The target is a pentatricopeptide repeat-containing protein, At1g12620-like, from the plant family Euphorbiaceae; the sequence here may be just one domain. The site is a helical surface where a hydrophobic patch lies beside acidic and basic side chains. The binder is a 116-residue nanobody (VHH), numbered sequentially rather than by an antibody scheme. Every structure and binding effect described here is a computational prediction, not a measurement.

Target sequence: MACANKGNLDEALTLFKAMEKSRLKVNCVSYNILINGMCRAGRLTDAKELFSRLFEKGLQPDVYTYSIIIKGLCNEGLLDEAYKVFRGMEECGCLPNGCCYNVIIQGFLRHKDIPEATLLIDEMVDKGFSADATTFELGL

Starting binder: EVKLVESGGGLVQPGGSLRLSCAASGSSDSLSVMGWYRQTPGKQRDLVADITRLGIIRYGDSVKGRFTISRDNTKNTVYLQMNSLKPEDTAVYYCYGIDVALTQYWGQGTQVTVSS

Predicted complex (target, then binder):
């Protein structure tokens, strides 16, 4: 389950669903592995369904869960959705960390949305976080 | 299930004003972001404005300075004040919301027409 590509993801999902139907408890880490695999494979619809199922099972997404969804959305050019996920983190009791800020800022910079990226950079610095090397390079 | 109901659309002359509202019902406490998109025939829905529960606002480039979004969390209602309306603002305006589980909700849309 930790390393899945497009050919293996349906098998991993099938095994995951079997684990859910058994009395085995599935945790946030298991969801994160599948969600990340779906995002890396460009299967965002499946990733969002798994994210929703995490809530249905009474689990809470962690900062890593949000970061991989945001990165996946940015990579597909879905900046509006990435922004909404980023803003929703705090509503779920999960404060964005420096990694989360850099991920979404990089997404906006790569897609040339400089005004929004600038606002997010200002917010990041105001919260005490710093741009990483990639963010600095993209901002040049 | 969350349900979004828009109101306030209509026909207005260039330079005029309209105020849209959108009330959320159901498990509406779960909506982290609310706002509006608009769509003209044959085009994708474009962001007009959105606002978080904490009051963080985003505007589309074409409406900055003319439109004002606000939110009343006690009524689970979002408002869009549209001033200095232009013919290019003519579109169907859709209320939008997203909950903590990333489920997206859309209203049925309200027509705004700016014409002489």
């Amino acid at each position: 389950m930790a390393c899945a590509n497009k050919g293996n993801l349906d098998e991993a999902l099938t095994l995951f669903k079997a684990m859910e139907k058994s009395r085995l408890k599935v945790n946030c880490v298991s969801y994160n592995i599948l969600i990340n695999g779906m995002c890396r494979a460009g299967r965002l619809t499946d990733a969002k369904e798994l994210f929703s199922r995490l809530f249905e099972k009474g689990l809470q997404p962690d900062v890593y869960t949000y970061s991989i969804i945001i990165k996946g959305l940015c990579n597909e050019g879905l900046l509006d959705e990435a922004y909404k996920v980023f803003r929703g983190m705090e509503e779920c009791g999960c404060l964005p960390n420096g990694c989360c800020y850099n991920v979404i800022i990089q997404g906006f910079l790569r897609h040339k949305d400089i005004p929004e990226a600038t606002l997010l950079i200002d917010e990041m610095v105001d919260k005490g976080f710093s741009a990483d090397a990639t963010t600095f390079e993209l901002g040049l | 299930e969350v349900k979004l109901v828009e109101s306030g659309g209509g026909l207005v002359q260039p330079g005029g004003s309209l105020r849209l509202s959108c009330a959320a019902s159901g498990s509406s406490d779960s909506l982290s972001v609310m706002g509006w998109y608009r769509q003209t025939p044959g085009k994708q829905r474009d962001l007009v404005a959105d606002i978080t529960r904490l009051g963080i606002i985003r505007y589309g480039d074409s409406v900055k300075g003319r439109f004002t979004i606000s939110r009343d969390n006690t009524k689970n209602t979002v408002y869009l004040q549209m001033n200095s309306l232009k013919p290019e603002d003519t579109a169907v305006y859709y209320c939008y919301g997203i909950d903590v589980a990333l489920t997206q909700y859309w209203g049925q849309g309200t027509q705004v027409t700016v014409s002489s």

At the outset, the binder's CDR3 covers the target's hydrophobic Phe51, Phe55, Val85 and Cys92 and also meets Glu81 and Lys84. CDR2 faces target Asp80, Tyr83, Arg87 and Glu91. Each step mutates the best design so far, called the reference, and is judged against it.

## Step 1: I98Y

Binder Ile98, in CDR3, rests against target Lys84. If I98Y is introduced, binding is predicted to improve greatly. Tyr98 keeps that contact, reaches target Val85 and Glu81, and hydrogen-bonds to the latter. The ring probably helps by covering more surface, including the hydrocarbon stem of the lysine. This design becomes the reference.

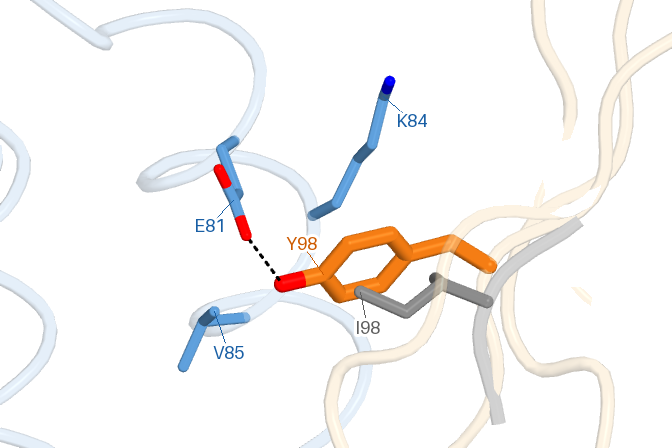
I98Y beside target Glu81, Lys84 and Val85, with the old side chain gray, the new one orange and target residues blue. Dashes in these pictures mark polar contacts in a single prediction; the text counts only contacts that most of the models share.

## Step 2: S32N/R53Y/I56T

Binder Ser32 only grazes the target, Arg53 forms a salt bridge with target Glu91, and Ile56 lies against target Arg87. If S32N/R53Y/I56T is applied, predicted binding goes down sharply. Asn32 meets target Gly88 and Thr56 still touches Arg87, but Tyr53 holds Glu91 only through a backbone hydrogen bond, and binder Leu54 leaves target Glu90. The lost charge pair may contribute, though no mutation is tested alone.

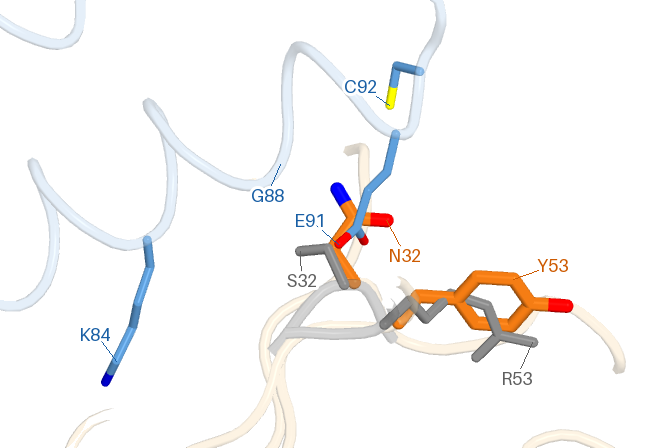
S32N and R53Y with target Lys84, Gly88, Glu91 and Cys92.

## Step 3: S32W/L54H/R58S/Q104L

Binder Leu54 touches target Glu90, while Arg58 pairs with target Asp80 and leans on Tyr83; binder Ser32 and Gln104 make little contact. When you put in S32W/L54H/R58S/Q104L, computed affinity falls steeply. The binder docks differently, with Trp32 on target Phe51, Ser52 and Phe55, and His54 on target Glu56. Plausibly the tryptophan competes for the hydrophobic patch just as the Asp80 anchor disappears.

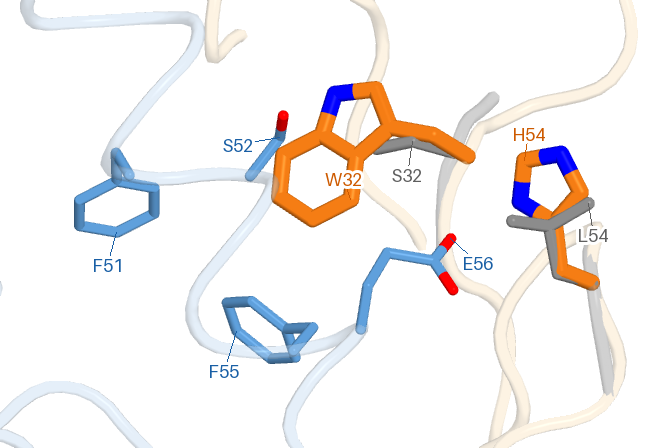
S32W and L54H with target Phe51, Ser52, Phe55 and Glu56, the old binder superimposed on the new pose.

## Step 4: V100I

Binder Val100, in CDR3, contacts target Phe55 and Cys92. Introduced into this reference, V100I has essentially no effect on predicted binding. Ile100 touches the same residues, so its extra carbon apparently finds nothing new to cover. The reference keeps valine.

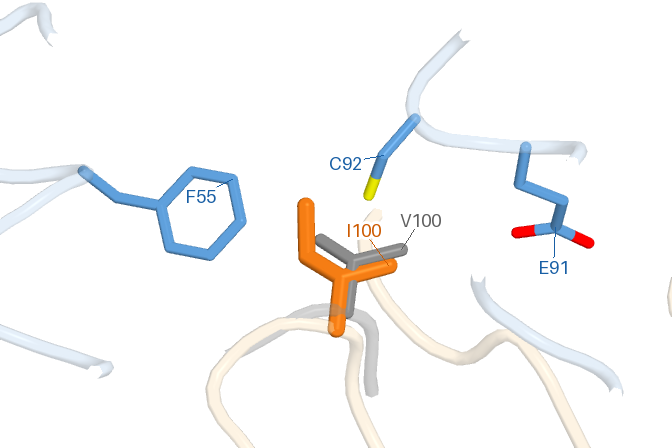
V100I with target Phe55, Glu91 and Cys92.

## Step 5: T52F/R53Y/Y96L

Binder Thr52 sits against target Arg87, Arg53 pairs with target Glu91, and Tyr96 flanks target Lys84. If T52F/R53Y/Y96L is introduced, binding is expected to weaken greatly. No reliable pose emerges, so new contacts cannot be read. Adjacent aromatic rings may crowd CDR2, and the lost charge or the smaller side chain at 96 could also matter.

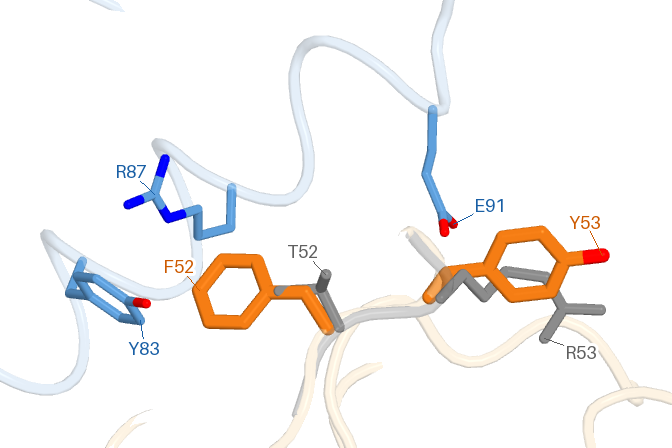
T52F and R53Y overlaid on the reference pose, with target Tyr83, Arg87 and Glu91.

## Step 6: R58N/Y98W/V100W

Binder Arg58 pairs with target Asp80, Tyr98 covers target Glu81, Lys84 and Val85, and Val100 meets target Phe55 and Cys92. If R58N/Y98W/V100W is applied, modelled binding goes far down. The binder can no longer be placed with confidence. A possible reason is that the tryptophans overfill the CDR3 interface while asparagine cannot supply the salt bridge.

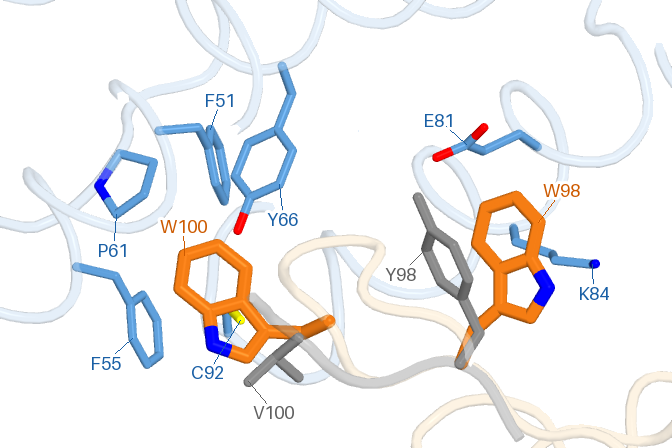
V100W and Y98W overlaid on the reference pose, near target Phe51, Phe55, Tyr66, Glu81 and Lys84.

## Step 7: V33L/L54R/I57T/Q104Y

Binder Val33, in CDR1, touches target Lys84, and Leu54 touches target Glu90. Binder Ile57 has no steady contact, and Gln104 only brushes target Glu81 and Lys84. When you put in V33L/L54R/I57T/Q104Y, predicted affinity rises.

Arg54 adds a salt bridge to Glu90, and Tyr104 lies against Glu81 and Lys84, hydrogen-bonding to the lysine. Leu33 stays on Lys84, and Thr57 hardly reaches target Tyr83. The new charge pair and ring are plausible contributors, but neither is isolated. All four mutations enter the reference.

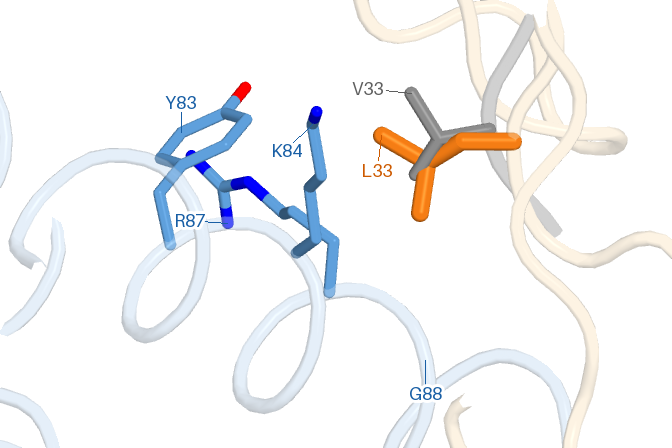
V33L with target Tyr83, Lys84, Arg87 and Gly88.

## Step 8: L33I/R53G/R54N/L102Y

Binder Leu33, Arg53 and Arg54 meet target Lys84, Glu91 and Glu90 respectively, and Leu102 nestles among target Lys48, Phe51 and Val85. In this binder, L33I/R53G/R54N/L102Y severely impairs predicted binding. Ile33 adds target Arg87 and Tyr102 keeps the leucine's partners, but Gly53 and Asn54 offer only backbone hydrogen bonds to Glu91. Binder Tyr98 also loses target Glu81 and Val85. The cost may come from the missing Glu90 salt bridge, from Tyr102 displacing Tyr98, or both.

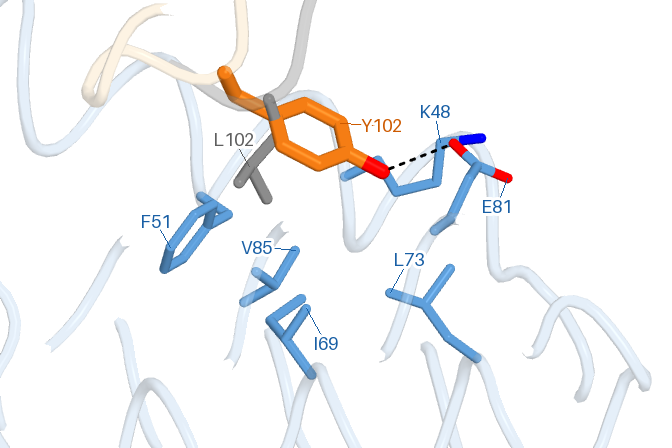
L102Y with target Lys48, Phe51, Ile69, Leu73, Glu81 and Val85.

## Step 9: Y98F

Binder Tyr98 hydrogen-bonds to target Glu81 and lies across Lys84 and Val85. If Y98F is introduced, predicted binding stays about the same. Phe98 keeps the packing without the hydrogen bond, and binder Tyr104 loses its bond to Lys84. This suggests that the ring, more than the hydroxyl, explains step 1. The reference keeps tyrosine.

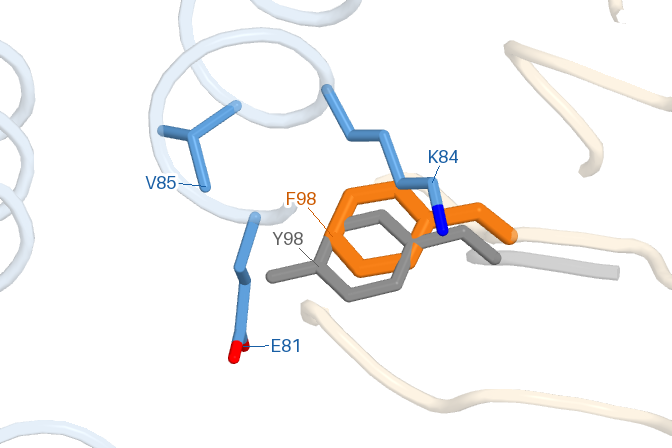
Y98F with target Glu81, Lys84 and Val85.

## Step 10: S32Y/L33S/L102E/Y104F

Binder Ser32 touches target Glu91, Leu33 and Tyr104 flank target Lys84, and Leu102 meets target Lys48, Phe51 and Val85. If S32Y/L33S/L102E/Y104F is applied, computed binding goes down sharply. The pose is unresolved. Glutamate at 102 could in principle pair with Lys48, but burying its charge beside Phe51 and Val85 is probably costly, whatever the other mutations add.

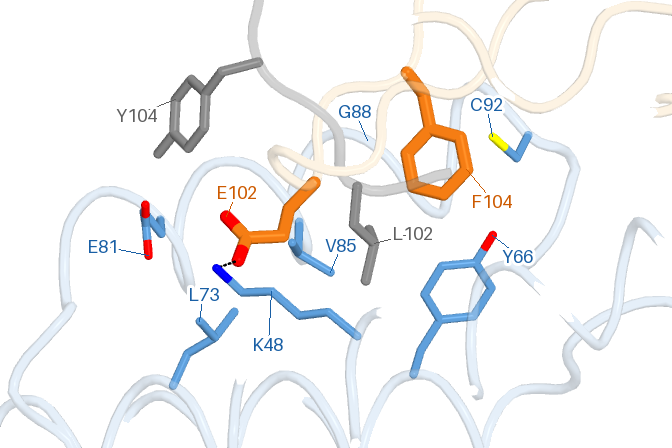
L102E and Y104F with target Lys48, Tyr66, Leu73, Glu81 and Val85.

## Step 11: D50Y/R54K/Y98L/L102N

Binder Asp50 skims target Tyr83 and Lys84, Arg54 pairs with target Glu90, and Tyr98 and Leu102 share target Val85. When you put in D50Y/R54K/Y98L/L102N, expected affinity falls a long way. There is no dependable structure to inspect. Lysine preserves the charge at 54, so likelier causes are the lost ring at 98, the polar amide at 102 or the added bulk at 50.

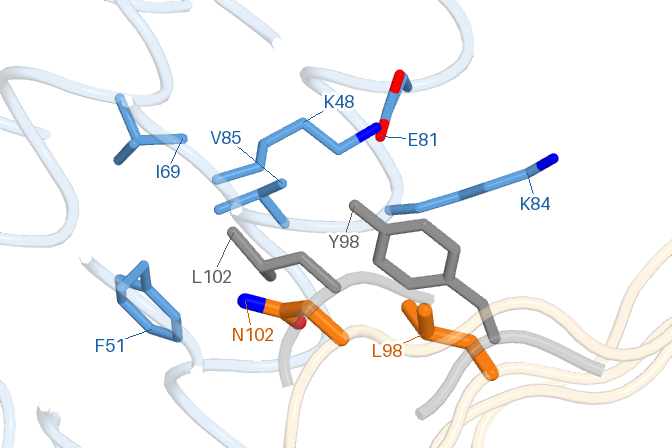
L102N and Y98L overlaid on the reference pose, near target Lys48, Phe51, Glu81, Lys84 and Val85.

## Step 12: V100I

Binder Val100 still contacts target Phe55 and Cys92, now in a design carrying the step 7 mutations. Introduced here, V100I leaves predicted binding about unchanged. Ile100 keeps only Cys92, and again the longer side chain seems to gain nothing. The mutation is not carried forward.

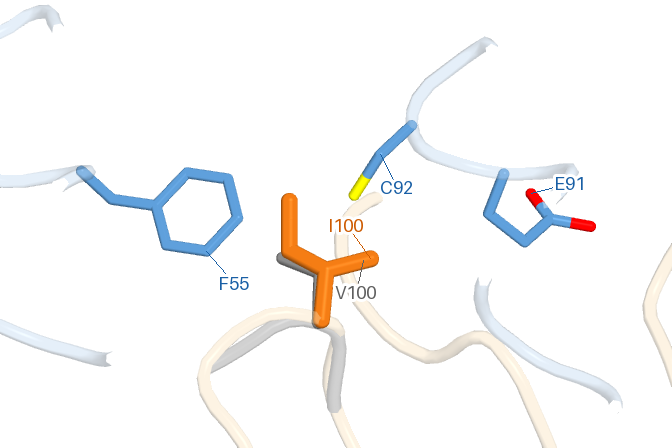
V100I beside target Phe55, Glu91 and Cys92.

## Step 13: L102S

Binder Leu102 lies against target Lys48, Phe51 and Val85. If L102S is introduced, binding is predicted to weaken greatly. This mutation alone leaves the binder without a well-defined pose. Serine is short and polar, so the likely reading is that leucine serves as a hydrophobic anchor. That also fits the glutamate and asparagine variants of steps 10 and 11.

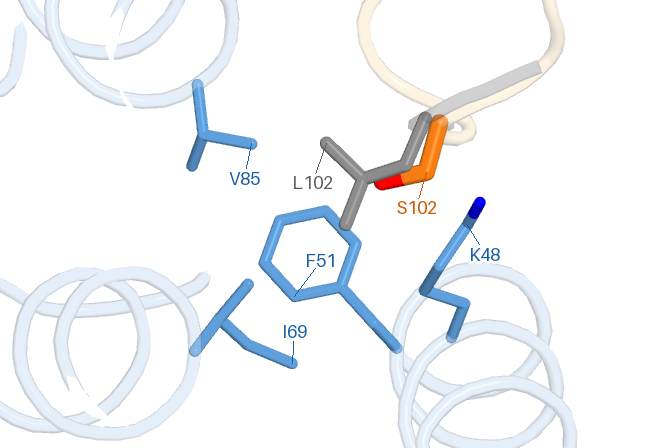
L102S overlaid on the reference pose, with target Lys48, Phe51, Ile69 and Val85.

## Step 14: R58E/Y98N/L102Y

Binder Arg58 pairs with target Asp80, though close to the like charge of Lys84. Binder Tyr98 and Leu102 both reach target Val85. If R58E/Y98N/L102Y is applied, predicted binding goes down heavily. The placement is too uncertain to assign contacts. Glu58 might suit Lys84 but would be expected to repel Asp80, while Asn98 gives up the ring and Tyr102 may be too large.

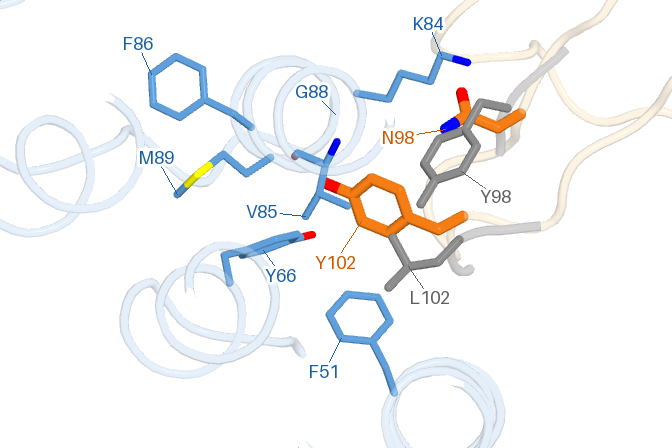
L102Y and Y98N overlaid on the reference pose, near target Phe51, Tyr66, Lys84 and Val85.

## Step 15: R53E/R54K/Y98R/Y104F

Binder Arg53 and Arg54 face target Glu91 and Glu90, and Tyr98 and Tyr104 both touch target Glu81 and Lys84. When you put in R53E/R54K/Y98R/Y104F, modelled affinity falls sharply. No trustworthy pose results. Repulsion is a reasonable guess, since the old arrangement would put Glu53 beside Glu91 and Arg98 beside Lys84.

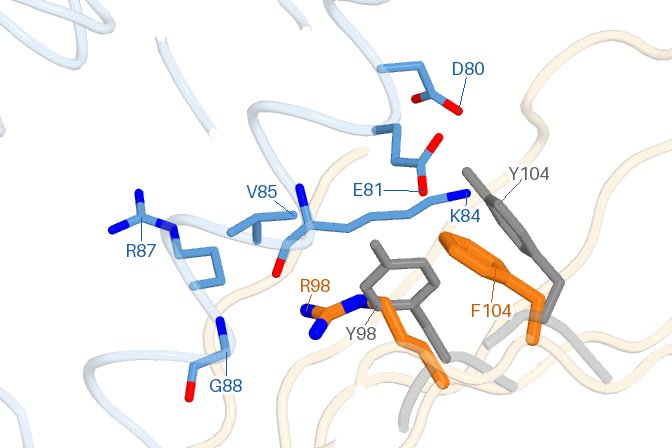
Y104F and Y98R overlaid on the reference pose, near target Asp80, Glu81, Lys84, Val85 and Arg87.

## Step 16: I56V/Y98F/V100I

Binder Ile56 rests on target Arg87, Tyr98 on target Glu81, Lys84 and Val85, and Val100 on target Phe55 and Cys92. Introduced into this binder, I56V/Y98F/V100I improves predicted binding.

Ile100 now also reaches target Tyr66, Val85 and Gly88. Binder Ala101 settles against Phe55 and makes a backbone hydrogen bond to target Ser52. Val56 keeps Arg87, whereas Phe98 leaves Glu81, binder Leu102 leaves Val85, and binder Tyr104 loses its bond to Lys84. Since Y98F and V100I are each neutral alone, the gain may reflect a joint reseating of CDR3; I56V, never tested singly, may also contribute. All three enter the reference.

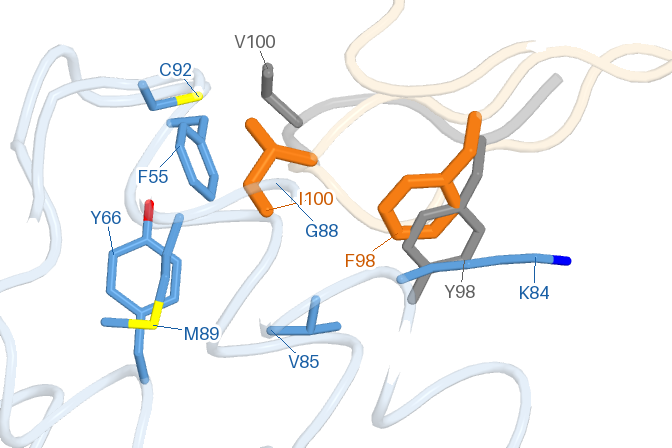
V100I and Y98F with target Phe55, Tyr66, Lys84, Val85, Gly88 and Cys92.

## Step 17: R53V/R58K/I100V

Binder Arg53 has a backbone hydrogen bond to target Glu91, Arg58 pairs with target Asp80, and Ile100 spreads over the hydrophobic patch. If R53V/R58K/I100V is introduced, binding is expected to weaken greatly. Val53 touches Glu91, but Lys58 pairs with target Glu116 instead of Asp80, which also loses its hydrogen bond to binder Tyr37. Val100 retains only target Phe55 and Cys92, and binder Ala101 loses its recent contacts. Both regions probably share the cost.

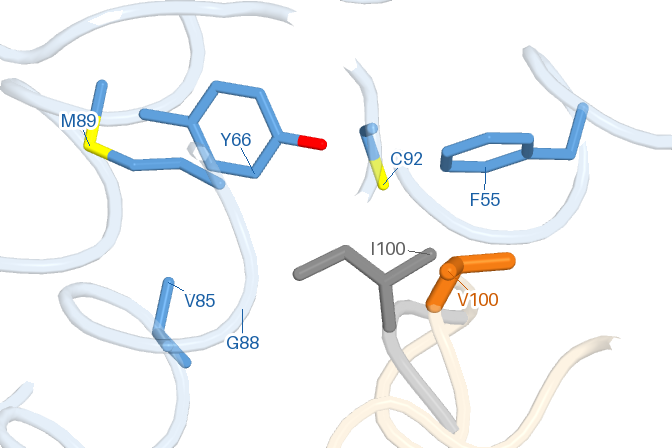
I100V with target Phe55, Tyr66, Val85, Gly88, Met89 and Cys92.

## Step 18: V56L/I100Q/L102I

Binder Val56 touches target Arg87, Ile100 covers the hydrophobic patch, and Leu102 meets target Lys48 and Phe51. If V56L/I100Q/L102I is applied, predicted binding goes down. Leu56 keeps Arg87, and Ile102 adds target Glu81 and Val85. Gln100, however, loses target Tyr66, Val85 and Gly88, and binder Ala101 lets go of target Ser52 and Phe55. A polar amide probably suits this patch less well, though its effect is not isolated.

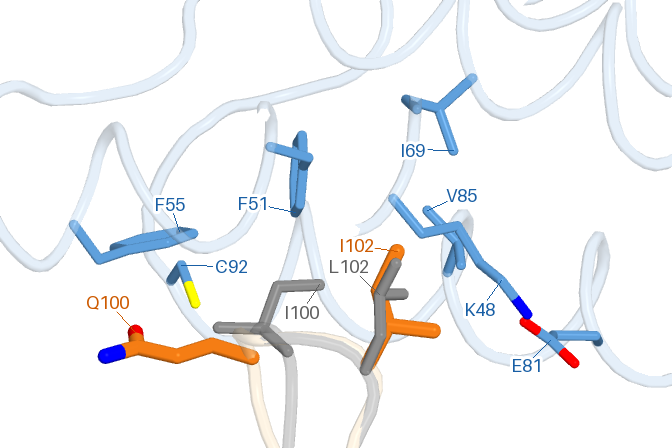
I100Q and L102I with target Lys48, Phe51, Phe55, Glu81, Val85 and Cys92.

## What this target wants

The best design is the step 16 reference, predicted to bind far better than the start, with a confidently modelled interface. It carries V33L/L54R/I56V/I57T/I98F/V100I/Q104Y.

Final binder: EVKLVESGGGLVQPGGSLRLSCAASGSSDSLSLMGWYRQTPGKQRDLVADITRRGVTRYGDSVKGRFTISRDNTKNTVYLQMNSLKPEDTAVYYCYGFDIALTYYWGQGTQVTVSS

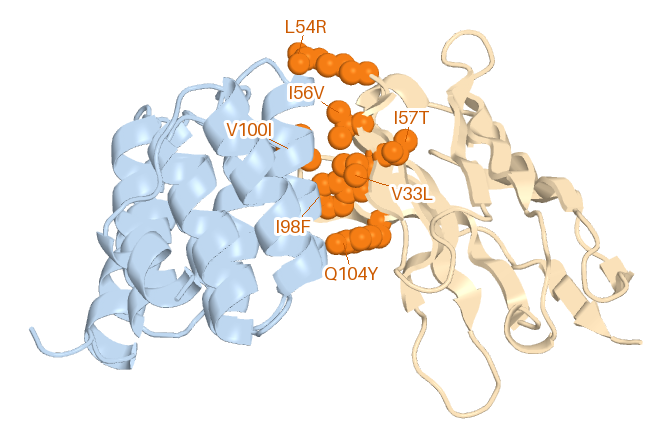
The final complex, with the target pale blue, the binder pale orange and side chains that differ from the start as orange spheres.

The predictions favor a hydrophobic CDR3. Binder position 98 wants a phenylalanine or tyrosine ring over target Lys84 and Val85, and 102 wants an aliphatic side chain such as leucine against target Lys48 and Phe51. These are the firmest lessons, because single mutations support them. At 100, isoleucine fills the patch around target Phe55, Tyr66 and Cys92, but only alongside other changes.

Around this core, combined mutations point to matched charges: binder Arg58 for target Asp80, Arg54 for target Glu90, and Arg53 beside target Glu91. The favored design also surrounds target Lys84 with binder Leu33, Tyr37, Tyr96 and Tyr104.

The predictions disfavor a small polar residue at binder position 102. With less certainty about the cause, they also disfavor combinations that put polar residues or tryptophan at 98 or 100, add bulky rings at 32, 52 or 102, or remove or reverse the positive charges of CDR2.